Student: The target is a DUF3173 domain-containing protein from Bacillota: MLIVTKEDLMNLGYGKYQAEDIIRKAKAVMVSKGYAYYLNKRLGRVPVGAVESVLGIELESIAKEVETVG

The starting nanobody, numbered sequentially like the target, is: EVQLVESGGGVVQPGRSLRLSCAASGFSISRYLMHWVRQAPGKGLEWIGNIANTEYIAYNPSLKSLVTISRDDSTNTLYLQMNSLRAEDTAIYYCAKSNFYFERGKLTGLMAYWGKGTLVTVSS

Every structure and outcome here comes from prediction, with nothing measured in a lab.

What happens with valine in place of the binder's Tyr56 and tyrosine in place of its Phe100?

Tutor: Tyr56 rests against target Tyr14, Ile22, Val54 and Leu55 and hydrogen-bonds to Asp21 and Lys25. Phe100 touches target Leu12 and Leu59 and pairs backbones with Ile62. Predicted binding is reduced. No reliable pose emerges, so the cause is unclear, though valine may cover too little surface.

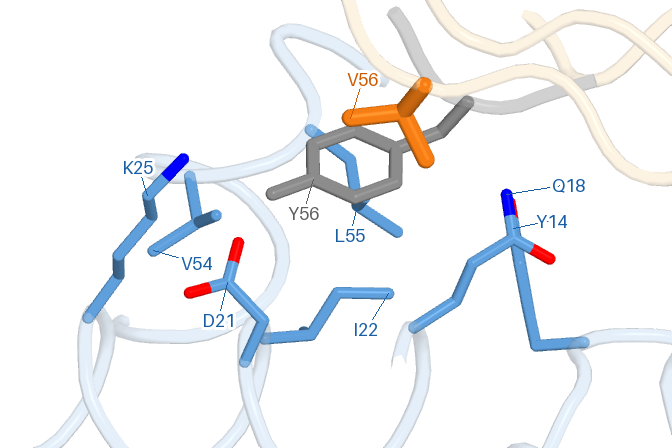
Valine (orange) in place of Tyr56 (gray), with target residues including Tyr14, Ile22 and Leu55 in blue. Each close-up shows one of several predicted models, with close polar atoms joined by dashes; the text goes by what most predictions agree on, which may be fewer bonds.

Student: And glycine in place of Ala52, with threonine in place of Asn53?

Tutor: In CDR2, Ala52 touches target Leu55 and Ile57, while Asn53 hydrogen-bonds to that leucine's backbone. This mutant comes out far behind in the prediction. Its placement is uncertain, and either mutation could loosen the fit.

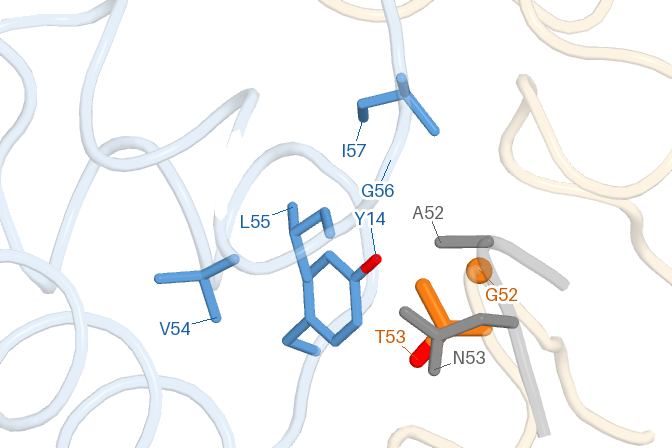
Glycine and threonine in place of Ala52 and Asn53, near target Leu55 and Ile57.

Student: What about just valine in place of Ala52?

Tutor: That enlarges the side chain meeting target Leu55 and Ile57, and the mutant is expected to be a weaker binder. There is no dependable pose, but a branched group may crowd the spot.

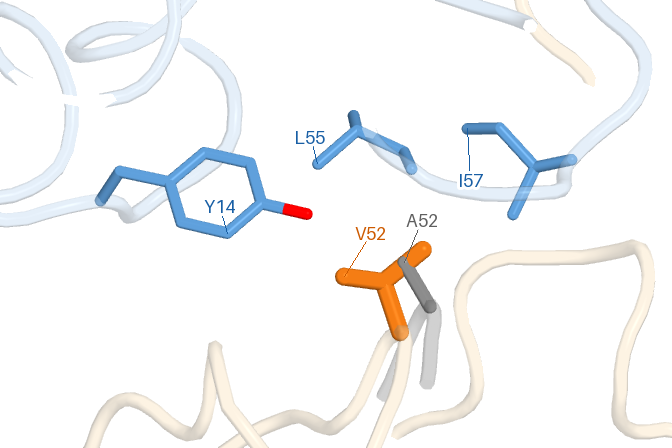
Valine in place of Ala52, beside target Tyr14, Leu55 and Ile57.

Student: Serine in place of Tyr32, plus asparagine in place of Ala58?

Tutor: Tyr32 in CDR1 lies against target Glu58 and Glu60, and Ala58 in CDR2 against target Gly13 and Tyr14. Predicted binding is essentially unchanged. Serine only grazes target Ile57, while asparagine hydrogen-bonds to the backbone of target Gly13 and touches Gln18. Other contacts shift too, so gains and losses may cancel.

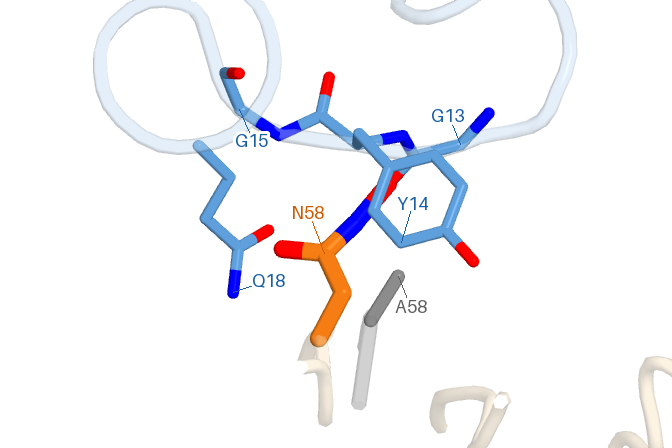
Asparagine in place of Ala58, near target Gly13 and Gln18.

Student: How about tyrosine in place of Arg31 and isoleucine in place of Asn53?

Tutor: Arg31 in CDR1 holds target Glu58 through a salt bridge and backbone pairing; Asn53 bonds to target Leu55's backbone. The mutant underperforms badly in silico and cannot be placed reliably. Losing either the positive charge or the amide could be responsible.

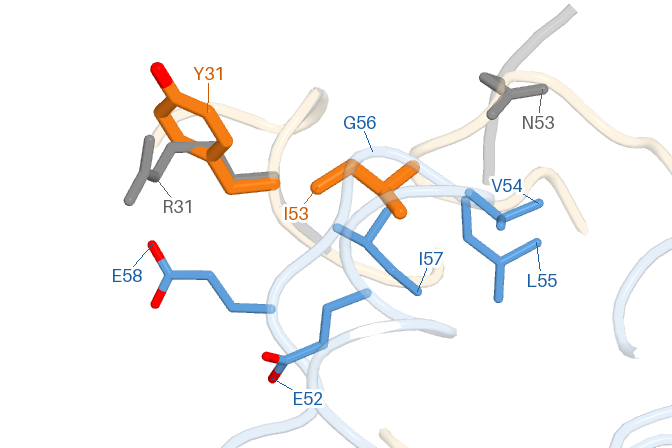
Tyrosine and isoleucine in place of Arg31 and Asn53, overlaid on the current lead's pose near target Leu55 and Glu58.

Student: What does methionine in place of Ala58 do?

Tutor: The alanine sits against target Gly13 and Tyr14. Predicted binding is reduced. Methionine touches the same residues, and binder Tyr32 gains a hydrogen bond to target Glu58, but binder Asn50 loses its bond to target Leu12. The extra bulk may nudge the interface out of position.

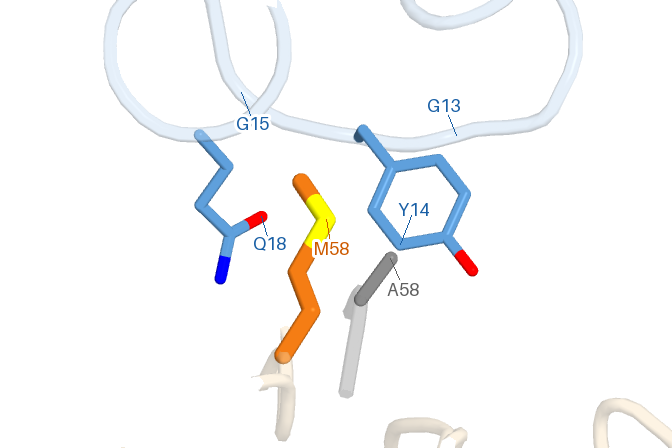
Methionine in place of Ala58, beside target Gly13 and Tyr14.

Student: And leucine in place of Phe100?

Tutor: This CDR3 residue meets target Leu12 and Leu59 and pairs backbones with Ile62. The mutant comes out about level in the prediction. Leucine keeps the hydrophobic contacts without the backbone bond, and binder Phe102 picks up target Ile3. An aromatic ring seems optional here.

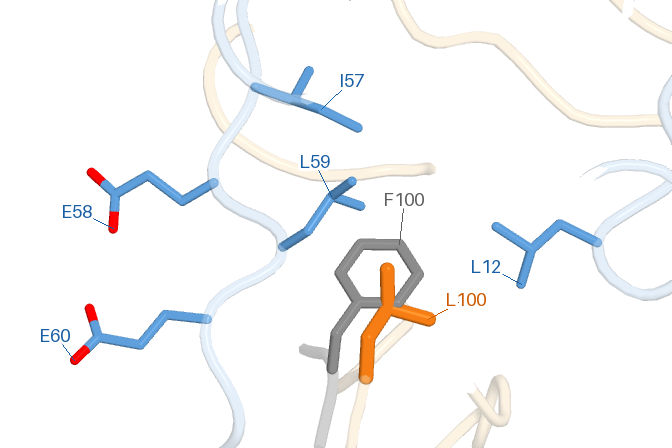
Leucine in place of Phe100, near target Leu12 and Leu59.

Student: Isoleucine in place of Phe102?

Tutor: Phe102, also in CDR3, leans on target Leu2 and Val48. Predicted binding stays about the same. Isoleucine reaches only Leu2, suggesting the Val48 contact adds little.

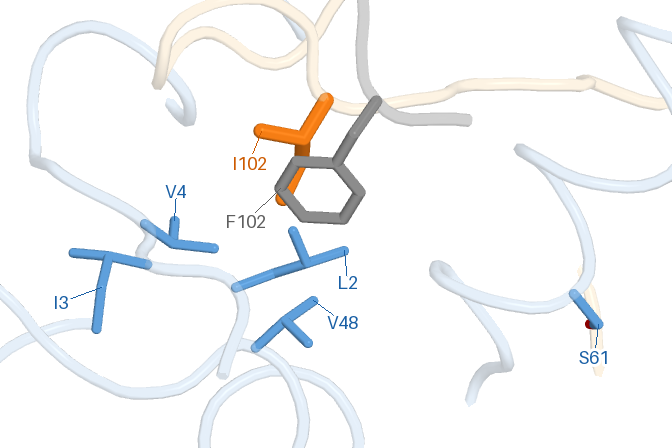
Isoleucine in place of Phe102, near target Leu2 and Val48.

Student: What about aspartate in place of Asn50, with arginine in place of Lys106?

Tutor: Asn50 in CDR2 hydrogen-bonds to target Leu12's backbone, whereas Lys106 in CDR3 merely brushes target Glu7 and Asp8. The mutant underperforms in silico, with no trustworthy pose. Aspartate cannot donate a hydrogen bond as asparagine does, a plausible cause, though arginine may contribute.

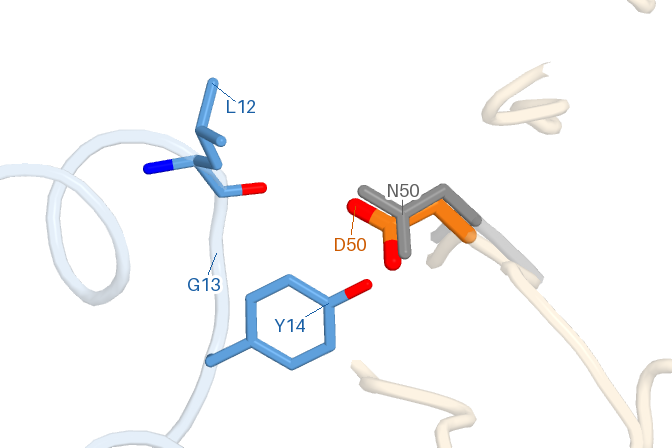
Aspartate in place of Asn50, beside target Leu12, Gly13 and Tyr14.

Student: And isoleucine in place of Tyr56?

Tutor: This CDR2 tyrosine covers target Tyr14, Ile22, Val54 and Leu55 and bonds to Asp21 and Lys25. The mutant is expected to be a weaker binder. Its geometry is unresolved, but hydrophobicity alone apparently cannot replace tyrosine.

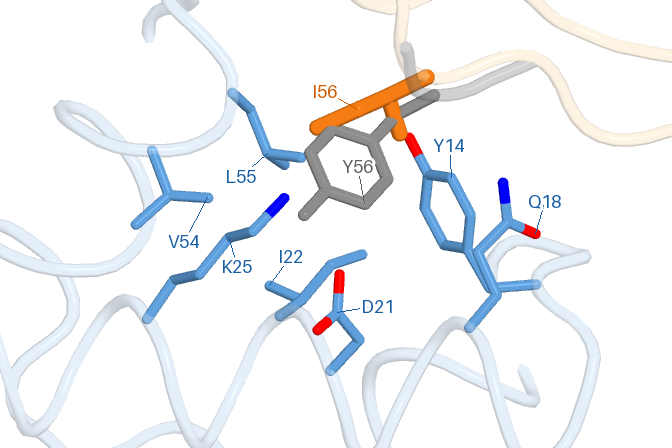
Isoleucine in place of Tyr56, among target Tyr14, Ile22, Val54 and Leu55.

Student: Glutamine in place of Arg31, together with tyrosine in place of Asn50?

Tutor: Arg31 forms the salt bridge to target Glu58, and Asn50 bonds to target Leu12's backbone. Predicted binding is sharply reduced. Without a credible pose, lost charge and crowding by tyrosine both remain possible explanations.

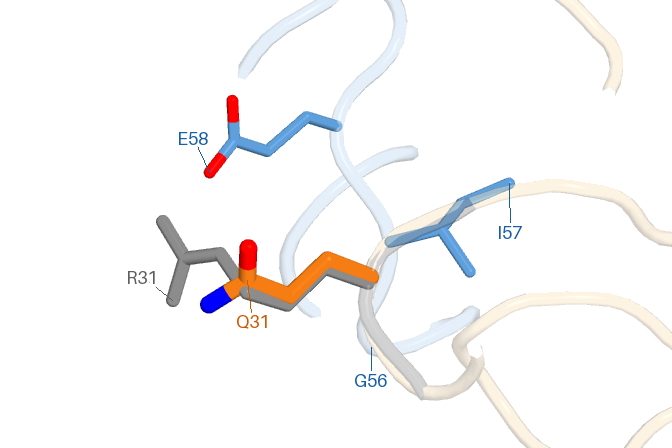
Glutamine in place of Arg31, overlaid on the current lead's pose near target Glu58.

Student: What happens with arginine in place of Tyr56?

Tutor: The tyrosine lies on the target's hydrophobic patch around Ile22, its hydroxyl reaching Asp21 and Lys25. This mutant comes out far behind in the prediction and finds no convincing placement. A positive charge probably suits neither that patch nor target Lys25.

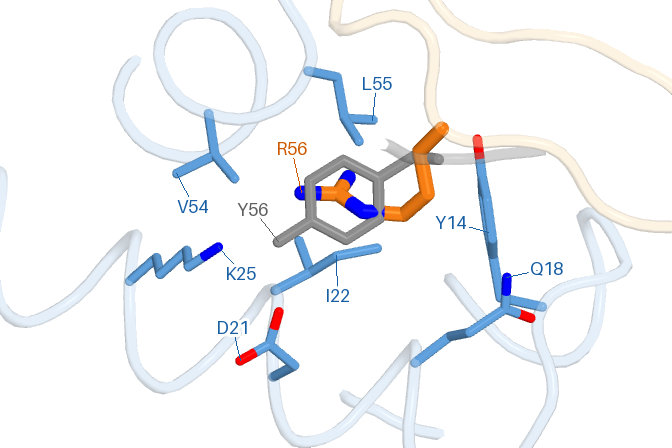
Arginine in place of Tyr56, overlaid on the current lead's pose near target Asp21, Ile22 and Lys25.

Student: Lysine in place of Arg31, and valine in place of Ala58?

Tutor: Arg31 pairs with target Glu58, and Ala58 touches target Gly13 and Tyr14. The mutant underperforms in silico, and its contacts are uncertain. Lysine keeps the charge, so its different reach or valine's bulk may be the problem.

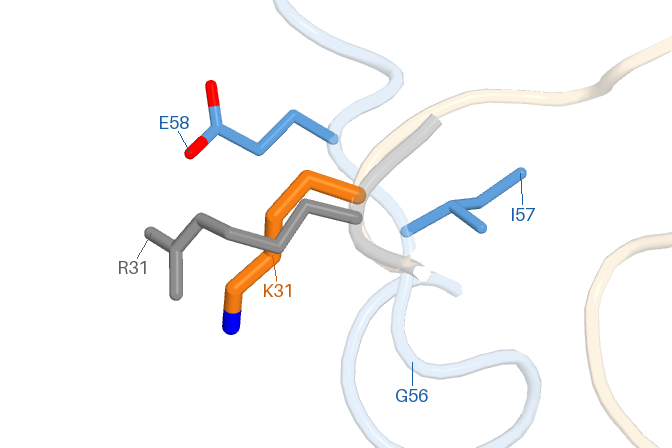
Lysine in place of Arg31, near target Ile57 and Glu58.

Student: What about asparagine in place of Ala58 by itself?

Tutor: Again this replaces the methyl group against target Gly13 and Tyr14. Predicted binding is reduced, with no reliable pose. The same mutation is tolerated alongside serine at binder position 32, so its effect seems to depend on context, for reasons the contacts leave unexplained.

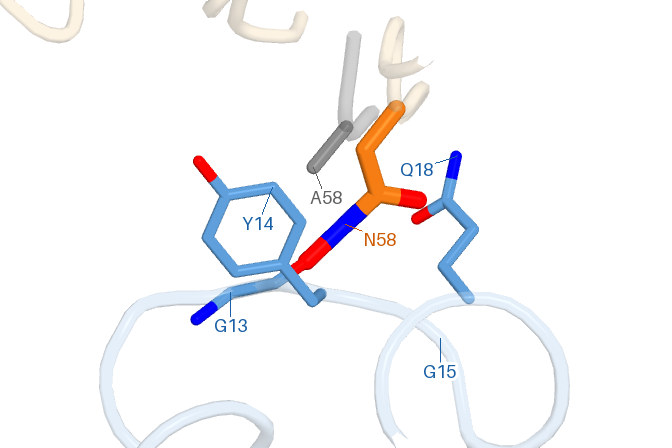
Asparagine in place of Ala58, beside target Gly13, Tyr14 and Gln18.

Student: And phenylalanine in place of Tyr56, with methionine in place of Leu107?

Tutor: Tyr56 covers the hydrophobic patch and bonds to target Asp21 and Lys25; Leu107 in CDR3 touches target Asp8. This mutant is expected to be a stronger binder and becomes the current lead. Phenylalanine keeps the ring contacts without the hydrogen bonds, so the hydroxyl looks dispensable. Methionine touches target Asp8 and Leu12, and binder Leu33 now meets Leu12 as well. Better packing there may help, but neither mutation can be credited alone.

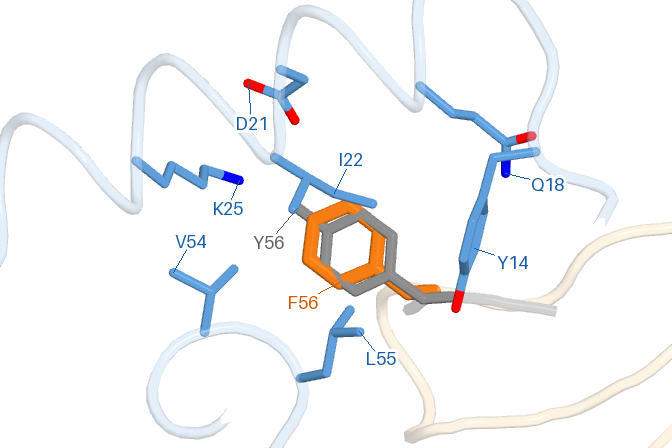
Phenylalanine in place of Tyr56, among target Tyr14, Ile22, Val54 and Leu55.

Student: On that lead, what does isoleucine in place of Leu110 do?

Tutor: This CDR3 leucine has no consistent contact with the target. Predicted binding is greatly improved, making this mutant the current lead. Isoleucine makes no lasting contact either, so contacts do not explain the gain. Its branching close to the backbone might help shape the loop.

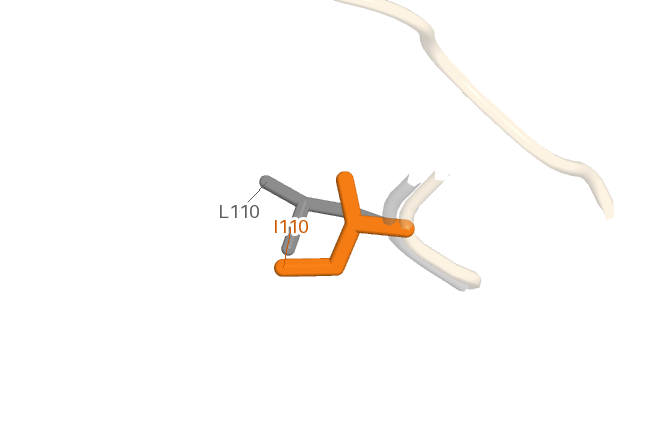
Isoleucine in place of Leu110, with no target residue near enough to show.

Student: How about leucine in place of Asn99 and aspartate in place of Tyr101?

Tutor: In the current lead, these CDR3 residues only graze target Ser61 and Ile62, respectively. The mutant outperforms that lead in silico, and both mutations are kept. Leucine settles against target Glu60 and Ile62, while aspartate just brushes Ile62. Binder Phe100 gains packing and backbone pairing with target Glu60, and binder Phe102 reaches target Ser61, although binder Met107 loses a contact with target Leu59. Together, the mutations probably seat CDR3 more snugly along this target loop.

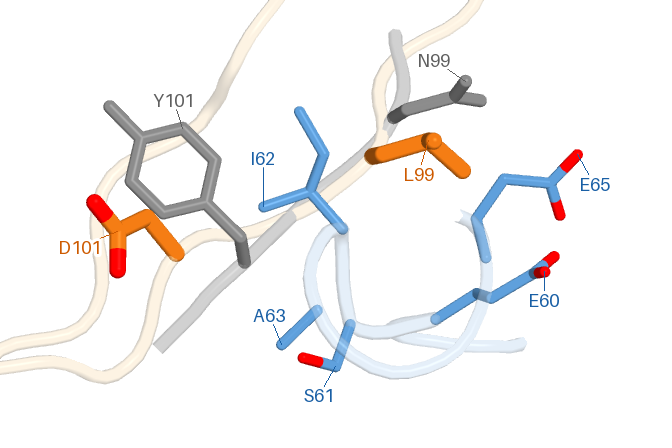
Leucine and aspartate in place of Asn99 and Tyr101, near target Glu60, Ser61 and Ile62.

Student: And leucine in place of Phe56, with serine in place of Ala58?

Tutor: Phe56 contacts target Tyr14, Ile22, Val54 and Leu55, and Ala58 meets target Gly13 and Tyr14. Predicted binding is greatly reduced, and no dependable pose emerges. Losing the ring would fit the other results at binder position 56, though serine may share the blame.

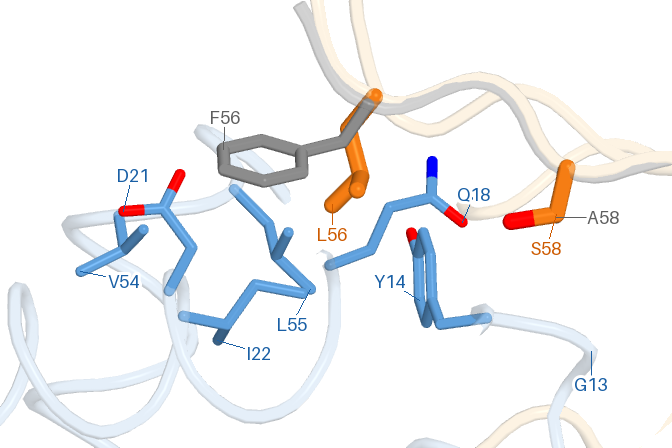
Leucine and serine in place of Phe56 and Ala58, overlaid on the current lead's pose near target Gly13, Tyr14 and Ile22.

Student: Which design comes out best overall?

Tutor: The one carrying Phe56, Leu99, Asp101, Met107 and Ile110. It has a confidently modelled interface and comes out far ahead of the start in the prediction: EVQLVESGGGVVQPGRSLRLSCAASGFSISRYLMHWVRQAPGKGLEWIGNIANTEFIAYNPSLKSLVTISRDDSTNTLYLQMNSLRAEDTAIYYCAKSLFDFERGKMTGIMAYWGKGTLVTVSS

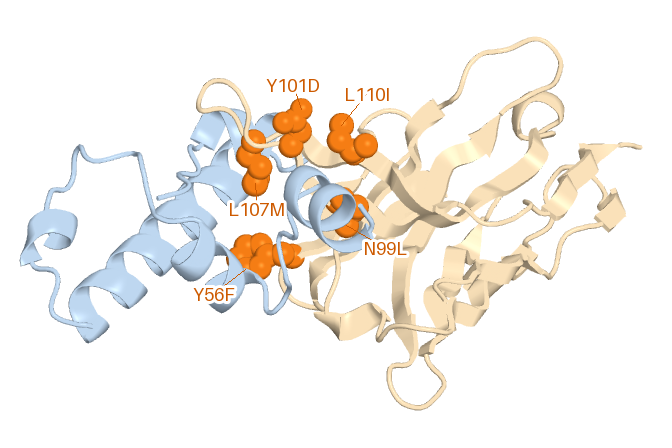
The whole final complex, with the target pale blue, the binder pale orange and side chains that differ from the start as orange spheres.

Student: So what does this target want from a binder?

Tutor: The predictions favor an aromatic ring at binder position 56, against target Tyr14, Ile22, Val54 and Leu55, with small alanines at binder positions 52 and 58. They also favor keeping binder Arg31 for target Glu58, and binder Asn50 and Asn53 for the target's backbone, though that evidence comes only from paired mutations.

In CDR3, they favor hydrophobic side chains at 99, 100, 102 and 107, facing target Leu2, Leu12 and the stretch from Leu59 to Ile62. Rings appear optional at binder positions 100 and 102, while isoleucine is strongly preferred to leucine at 110. They argue against aliphatic or positively charged residues at binder position 56, and generally against added bulk at 52 or 58.